Student: The target is a DUF2237 domain-containing protein from Dikarya, possibly just one domain of it: MDRPLNVFGRPLGQCGTDPVTGFYRDGYCNTGPADGGSHTVAAVVSRKWLEFSASKGNDLRPILSEGCSWCLCVSRWKQSLDAYRRGELPKEGVPKVKLEATHQRALDVVSLEDLKGFALDDAGGRSAAQDPALGGPIR

The starting design is a 71-residue minibinder: SPLERLEGAGITPRIAYERFPELEPFFQRLAREARNPGFALFLVRLMRQAYEDRDRQLAEALFDRLMRELQ

Predicted structure:
Amino acid sequence: MDRPLNVFGRPLGQCGTDPVTGFYRDGYCNTGPADGGSHTVAAVVSRKWLEFSASKGNDLRPILSEGCSWCLCVSRWKQSLDAYRRGELPKEGVPKVKLEATHQRALDVVSLEDLKGFALDDAGGRSAAQDPALGGPIR
Amino acid sequence: SPLERLEGAGITPRIAYERFPELEPFFQRLAREARNPGFALFLVRLMRQAYEDRDRQLAEALFDRLMRELQ
């Protein structure tokens, strides 16, 4: 079977394994017909998002904390984006997105531009641009 | 122990999700025997909500969390 593709049309990258995530519990934000929620957005959650999502009936606080990677239901990610755009949620409340690990089916619900607006600083953190003593950007 | 009874019943995370309506009373009974019954029962309620939302990923993760609470 064809390998799943990310939002760039390349092989889907891994989201995370600690905690293990993904509809198939294999660390990848893969999806299929049985995945009614479309758990396709690979994201790093924040405390603000966890609190926001709990207030909307999606309480993951017992299993996730600030900085955990999780394959989010695309509609839940969109919910936070919409709340941010309405001024009801600060920007840090919208989970940062691991674009290379985000399944192309997420684009059925949100645009690539929306996702790029919250792309995780992929330089693996510690961007050289934010630390002038470091060499150029990485990763 | 509640964990031993859960493990002895052969309930995996997949089974806990797929047969949640049949197993919820069993989970509630075990949760009431946990060191922190209020939190364990809360986890079972979240598992029910995840089942109703067809969110298998969350339901299985909550089951793993419940197992740790039942130790």

Where do they meet?

Tutor: Mostly on the target's loops. Binder helices 3 and 4 and their connecting loop face a site that includes target Thr21 to Phe23, Arg25, His39 and Asp59 to Ile63, with Trp70 and Cys71 on a strand. Every structure and binding effect we discuss is computed, not measured. Each mutant is compared with its parent, the best design so far.

Student: Binder Glu60, on helix 4, forms a salt bridge with target Arg25. Does tryptophan in place of Glu60 give the target a stronger partner?

Tutor: No, a weaker one is predicted. The mutant has no reliable pose, so its contacts are unknown, but a bulky, neutral ring presumably cannot make up for the lost charge pairing.

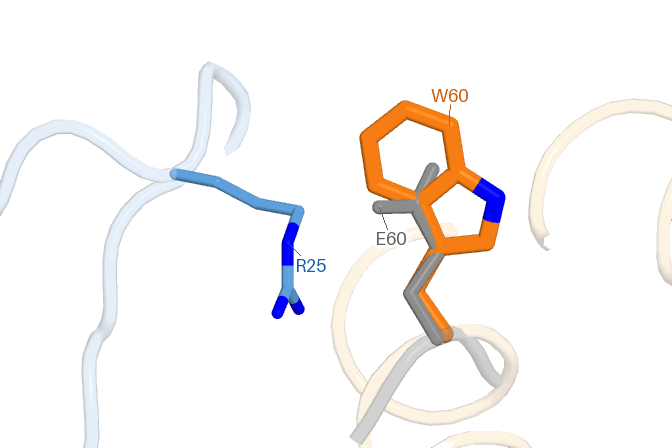
Tryptophan (orange) in place of binder Glu60 (gray), with target Arg25 (blue). The close-ups each come from a single predicted structure, whose polar contacts are dashed; a bond that most other predictions lack is treated as absent in the text.

Student: Binder Gln57, on helix 4, hydrogen-bonds to target Thr21 and the backbone of Gly22 and Cys71, and rests against Trp70. Does the mutant with alanine in place of Gln57 lose affinity?

Tutor: Yes, a great deal of predicted affinity is lost, and its placement is uncertain. Glutamine's amide can both donate and accept hydrogen bonds, so cutting it back to a methyl group probably removes an anchor.

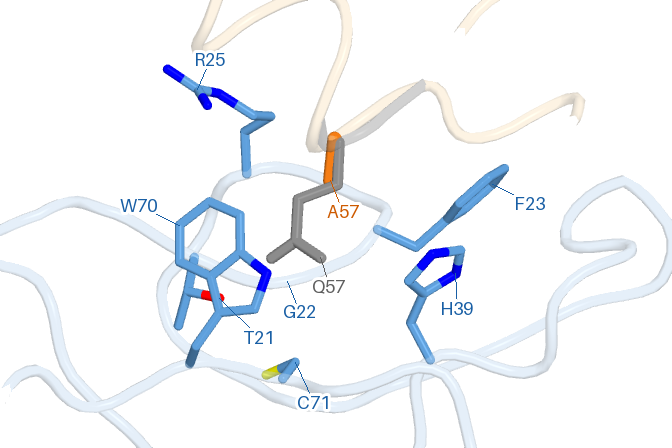
Alanine in place of binder Gln57, overlaid on the parent's pose, with target residues including Thr21, Gly22, Trp70 and Cys71.

Student: Binder Leu46, on helix 3, lies against target Asp59 and Pro62. With lysine in place of Leu46, does the binder attach better?

Tutor: No, it is expected to attach less well, and no clear pose emerges. Lysine could in principle pair with the aspartate, but leucine's nonpolar fit against the proline ring seems to matter more.

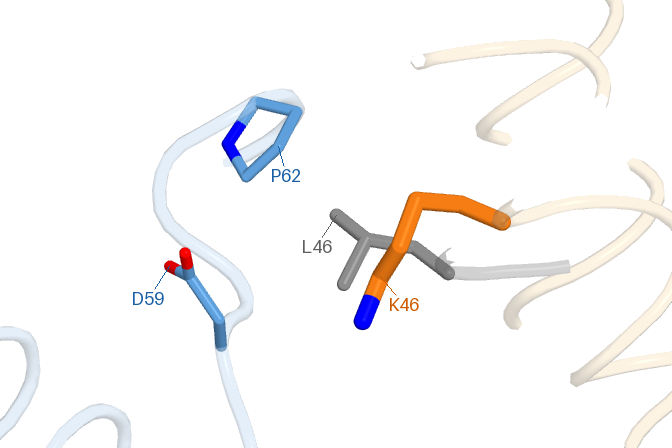
Lysine in place of binder Leu46, with target Asp59 and Pro62.

Student: Binder Ala61, on helix 4, touches target Ile63. Is the binder improved by aspartate in place of Ala61?

Tutor: It appears not; predicted binding worsens sharply. There is no dependable structure to inspect, but a carboxylate pressed against isoleucine would likely shed water without finding a polar partner.

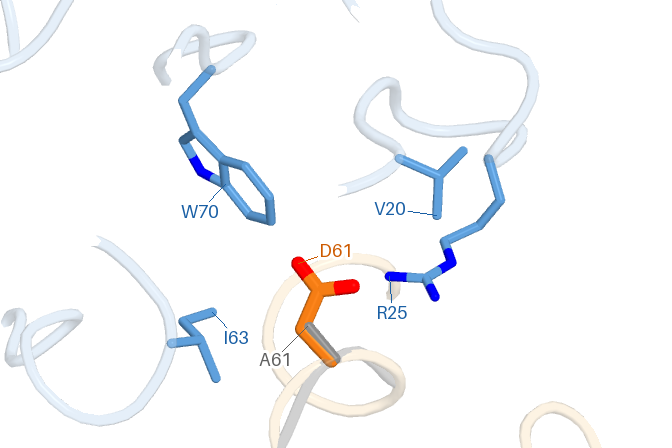
Aspartate in place of binder Ala61, overlaid on the parent's pose, with target Val20, Arg25, Ile63 and Trp70.

Student: Does leucine in place of Ala61, facing that same target Ile63, make a stronger partner?

Tutor: No, a far weaker one in the predictions, again with no settled pose. Since charged and nonpolar replacements both fare badly, the simplest inference is that there is room only for a small side chain.

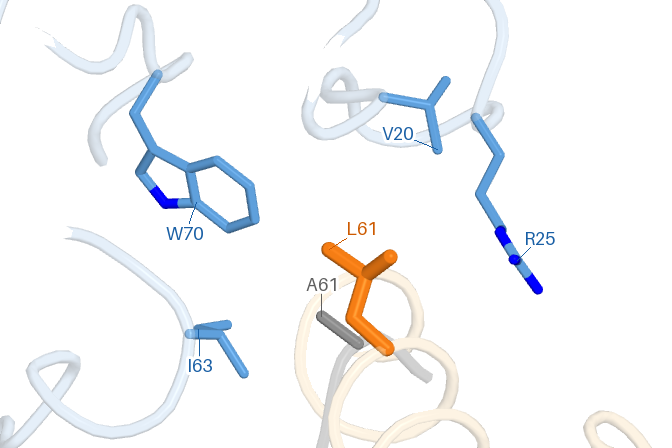
Leucine in place of binder Ala61, with target Val20, Arg25, Ile63 and Trp70.

Student: Binder Leu43, on helix 3, sits against target Pro62. Does tyrosine in place of Leu43 cost affinity?

Tutor: Yes, the computed loss is large, and the new contacts are unresolved. Aromatic rings often stack well on proline, but this spot may not accommodate a long, rigid side chain.

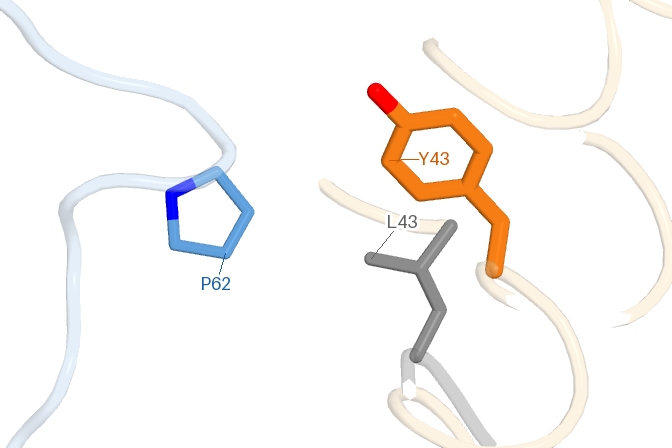
Tyrosine in place of binder Leu43, with target Pro62.

Student: Binder Leu62, on helix 4, only grazes target Pro62 and Ile63. Does the binder attach better with valine in place of Leu62?

Tutor: No, it is predicted to attach less well and cannot be placed with confidence. Such light contacts explain little, though valine is shorter and, branching close to the backbone, less suited to a helix.

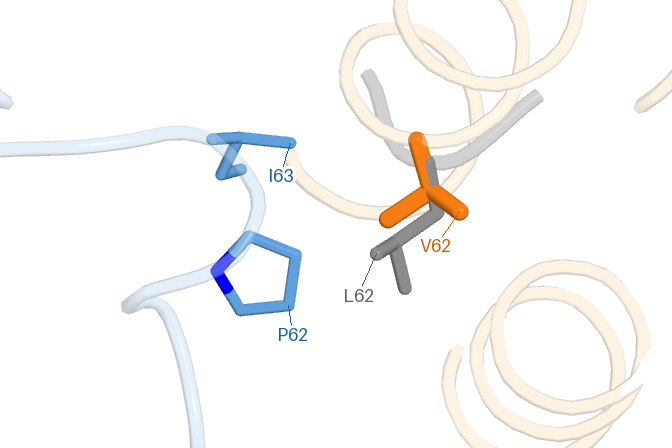
Valine in place of binder Leu62, with target Pro62 and Ile63.

Student: Binder Asp55, in the connecting loop, touches and hydrogen-bonds to target His39. Is glutamate in place of Asp55 an improvement?

Tutor: It appears not; modelled binding worsens, and the pose is uncertain. The charge is unchanged, so the extra methylene may carry the carboxylate out of position or disturb the loop.

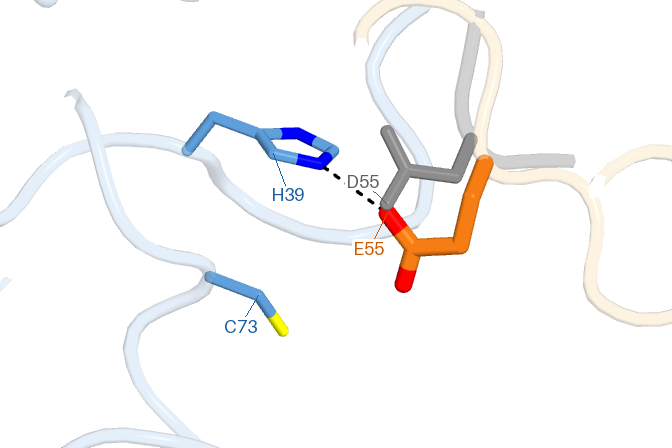
Glutamate in place of binder Asp55, with target His39 and Cys73.

Student: Binder Met67, on helix 4, has no consistent contact with the target. Does arginine in place of Met67 make a stronger partner?

Tutor: No, a weaker one is expected, with no trustworthy pose. The contacts do not explain this; an effect on the binder's own fold is one possibility.

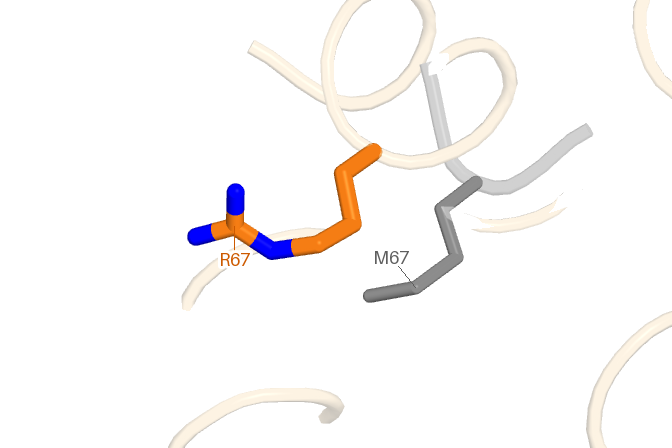
Arginine in place of binder Met67, with no target residue near enough to draw.

Student: Binder Phe42, on helix 3, just brushes target Asp59 and Pro62. Does the mutant with tyrosine in place of Phe42 lose affinity?

Tutor: No, it gains a great deal of predicted affinity and replaces the starting design as the parent. Tyr42 hydrogen-bonds to target Asp59. The mutation adds only a hydroxyl, which the ring probably holds within easy reach of the carboxylate.

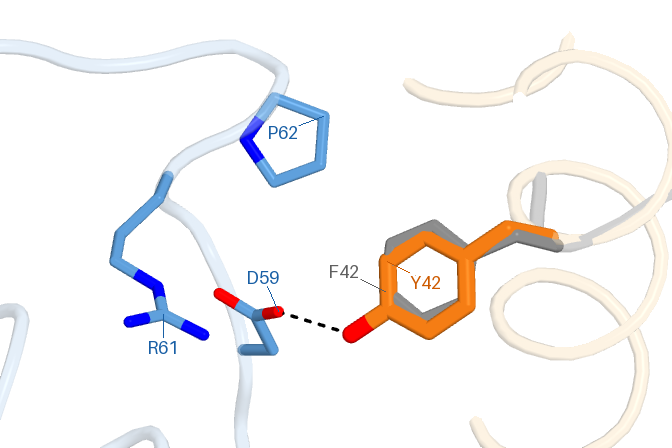
Tyrosine in place of binder Phe42, with target Asp59, Arg61 and Pro62.

Student: On this new parent, does the binder attach better with phenylalanine in place of Leu43, the neighbour of target Pro62?

Tutor: No, it attaches far less well in the predictions, with no well-defined pose. Tyrosine fares similarly here, which suggests the trouble is the ring itself and not the hydroxyl.

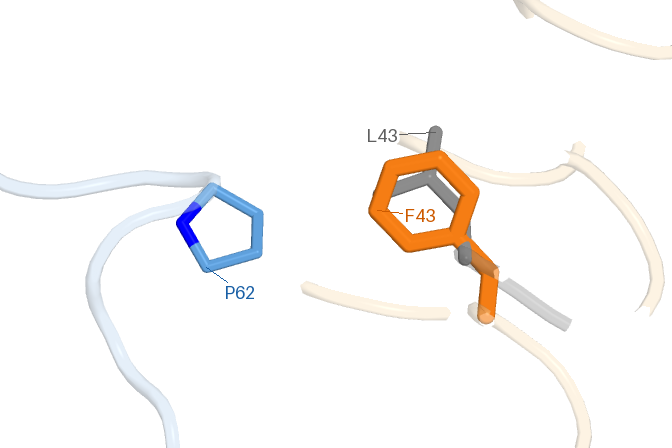
Phenylalanine in place of binder Leu43, with target Pro62.

Student: Binder Tyr42 now has that hydrogen bond to target Asp59. Is the binder improved by threonine in place of Tyr42?

Tutor: It appears not; computed binding worsens greatly, and the contacts become uncertain. Threonine has a hydroxyl without the reach, and phenylalanine the ring without a hydroxyl, so the position seems to need both.

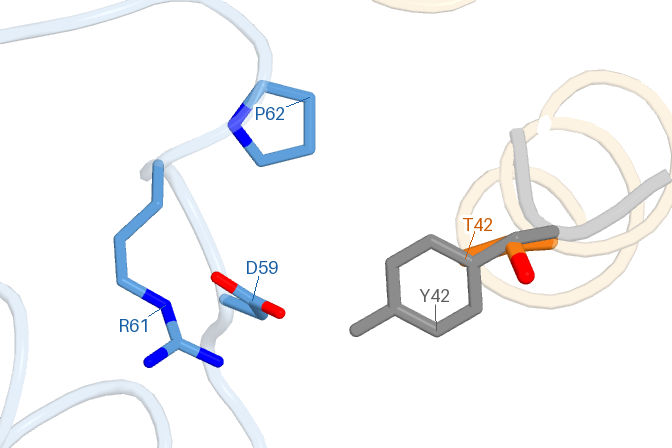
Threonine in place of binder Tyr42, with target Asp59, Arg61 and Pro62.

Student: Binder Arg65, on helix 4, leans on target Ile63. Does valine in place of Arg65 give the target a stronger partner?

Tutor: No, a weaker one is predicted. Val65 only skims target Pro62 and Ile63, although binder Leu62 now settles against Pro62. Valine may be too short to cover the isoleucine, or may support the helix less well.

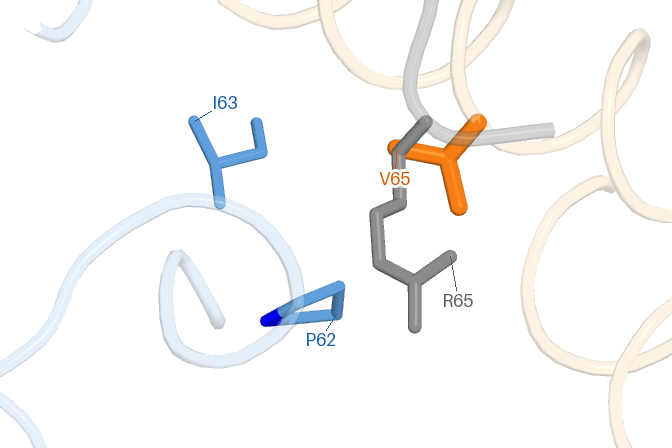
Valine in place of binder Arg65, with target Pro62 and Ile63.

Student: Binder Leu58, on helix 4, presses against target Leu60. Does alanine in place of Leu58 cost affinity?

Tutor: No, the mutant gains predicted affinity and becomes the parent, keeping Tyr42. Ala58 makes only faint contact with target Leu60, Ile63 and Trp70, while binder Leu62 takes over from Arg65 against target Ile63. Less bulk perhaps lets the helix seat itself more comfortably.

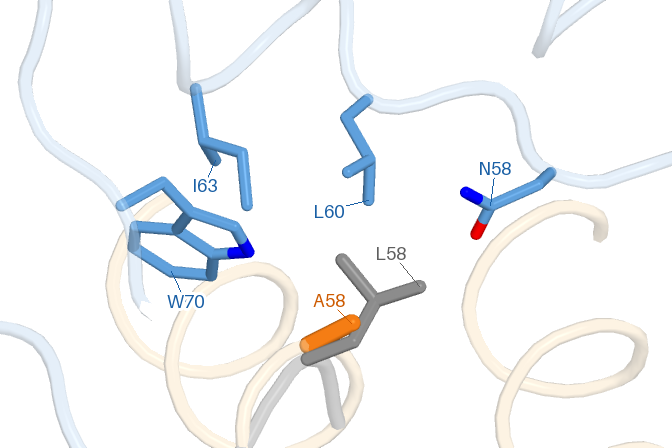
Alanine in place of binder Leu58, with target Asn58, Leu60, Ile63 and Trp70.

Student: Binder Asp53, on helix 3, forms a salt bridge with target Arg76. With asparagine in place of Asp53, does the binder attach better?

Tutor: Yes, it is predicted to attach better, and the mutation is carried forward. Asn53 trades the salt bridge for a hydrogen bond to the backbone of target Gly57. Binder Gln49 also comes to rest on target Gly57 and Asn58 and hydrogen-bonds to the backbone of Asp59. Unlike a carboxylate, an amide can donate to a backbone carbonyl, which may draw helix 3 toward this loop.

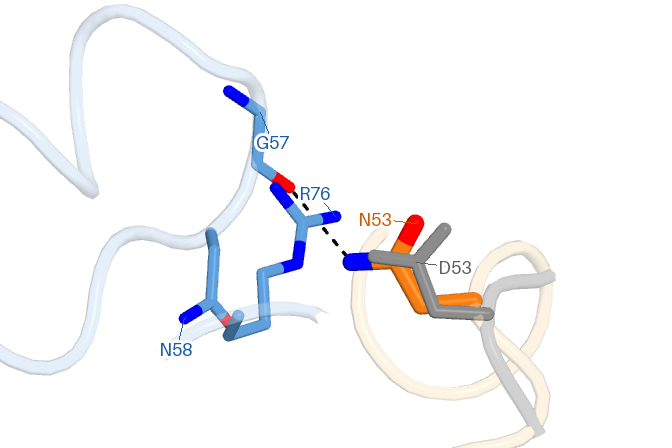
Asparagine in place of binder Asp53, with target Gly57, Asn58 and Arg76.

Student: Binder Leu43 still meets target Pro62. Is this parent improved by tryptophan in place of Leu43?

Tutor: It appears not; expected binding is far worse, with no convincing pose. As with tyrosine and phenylalanine, an aromatic side chain likely fits poorly in the space leucine fills.

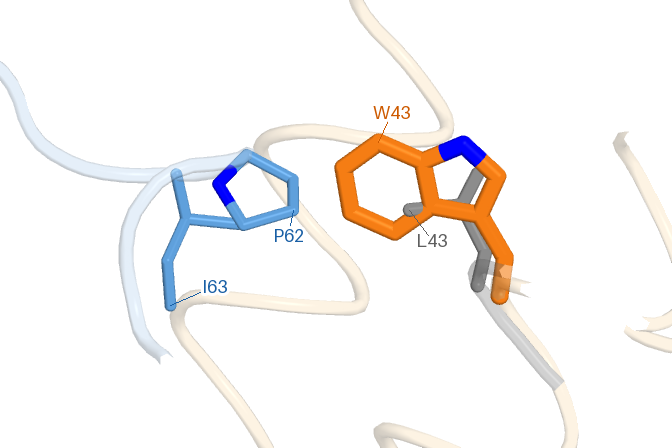
Tryptophan in place of binder Leu43, overlaid on the parent's pose, with target Pro62 and Ile63.

Student: Which design is best overall?

Tutor: The one with tyrosine in place of Phe42, asparagine in place of Asp53 and alanine in place of Leu58. It is predicted to bind far better than the start, and its interface is modelled with confidence: SPLERLEGAGITPRIAYERFPELEPFFQRLAREARNPGFALYLVRLMRQAYENRDRQAAEALFDRLMRELQ

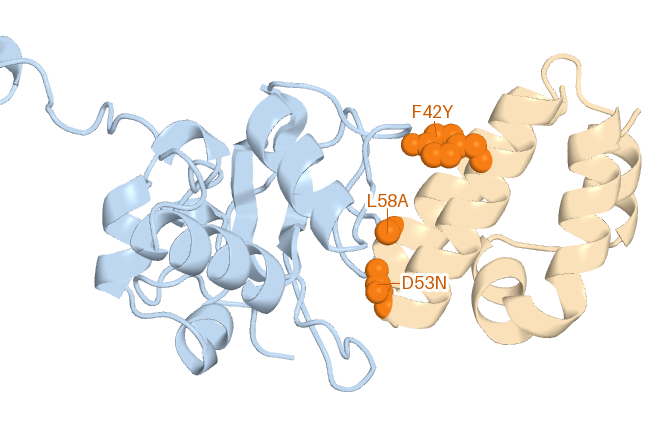
The whole final complex, with the target pale blue, the binder pale orange and the side chains that differ from the start as orange spheres.

Student: What does this target want from a binder?

Tutor: On binder helix 3, the predictions favor hydrogen bonds to the target's loop: from Tyr42 to target Asp59, and from the amides of Gln49 and Asn53 to the nearby backbone. Beside them, they favor leucines at binder positions 43 and 46, against target Pro62.

Further along, they favor the short binder Asp55 at target His39, binder Gln57 bonding to target Thr21, Gly22 and Cys71, and an acidic binder Glu60 at target Arg25, which also pairs with the untested binder Asp64. Binder positions 58 and 61 do best as small alanines, with binder Leu62 against target Ile63.

They disfavor aromatics at binder position 43, threonine at 42, lysine at 46, a longer acid at 55, alanine at 57, tryptophan at 60, larger side chains at 61, valine at 62 or 65, and arginine at 67. Overall, they favor polar groups with just the reach to meet the target's loops, and nonpolar side chains compact enough not to crowd them.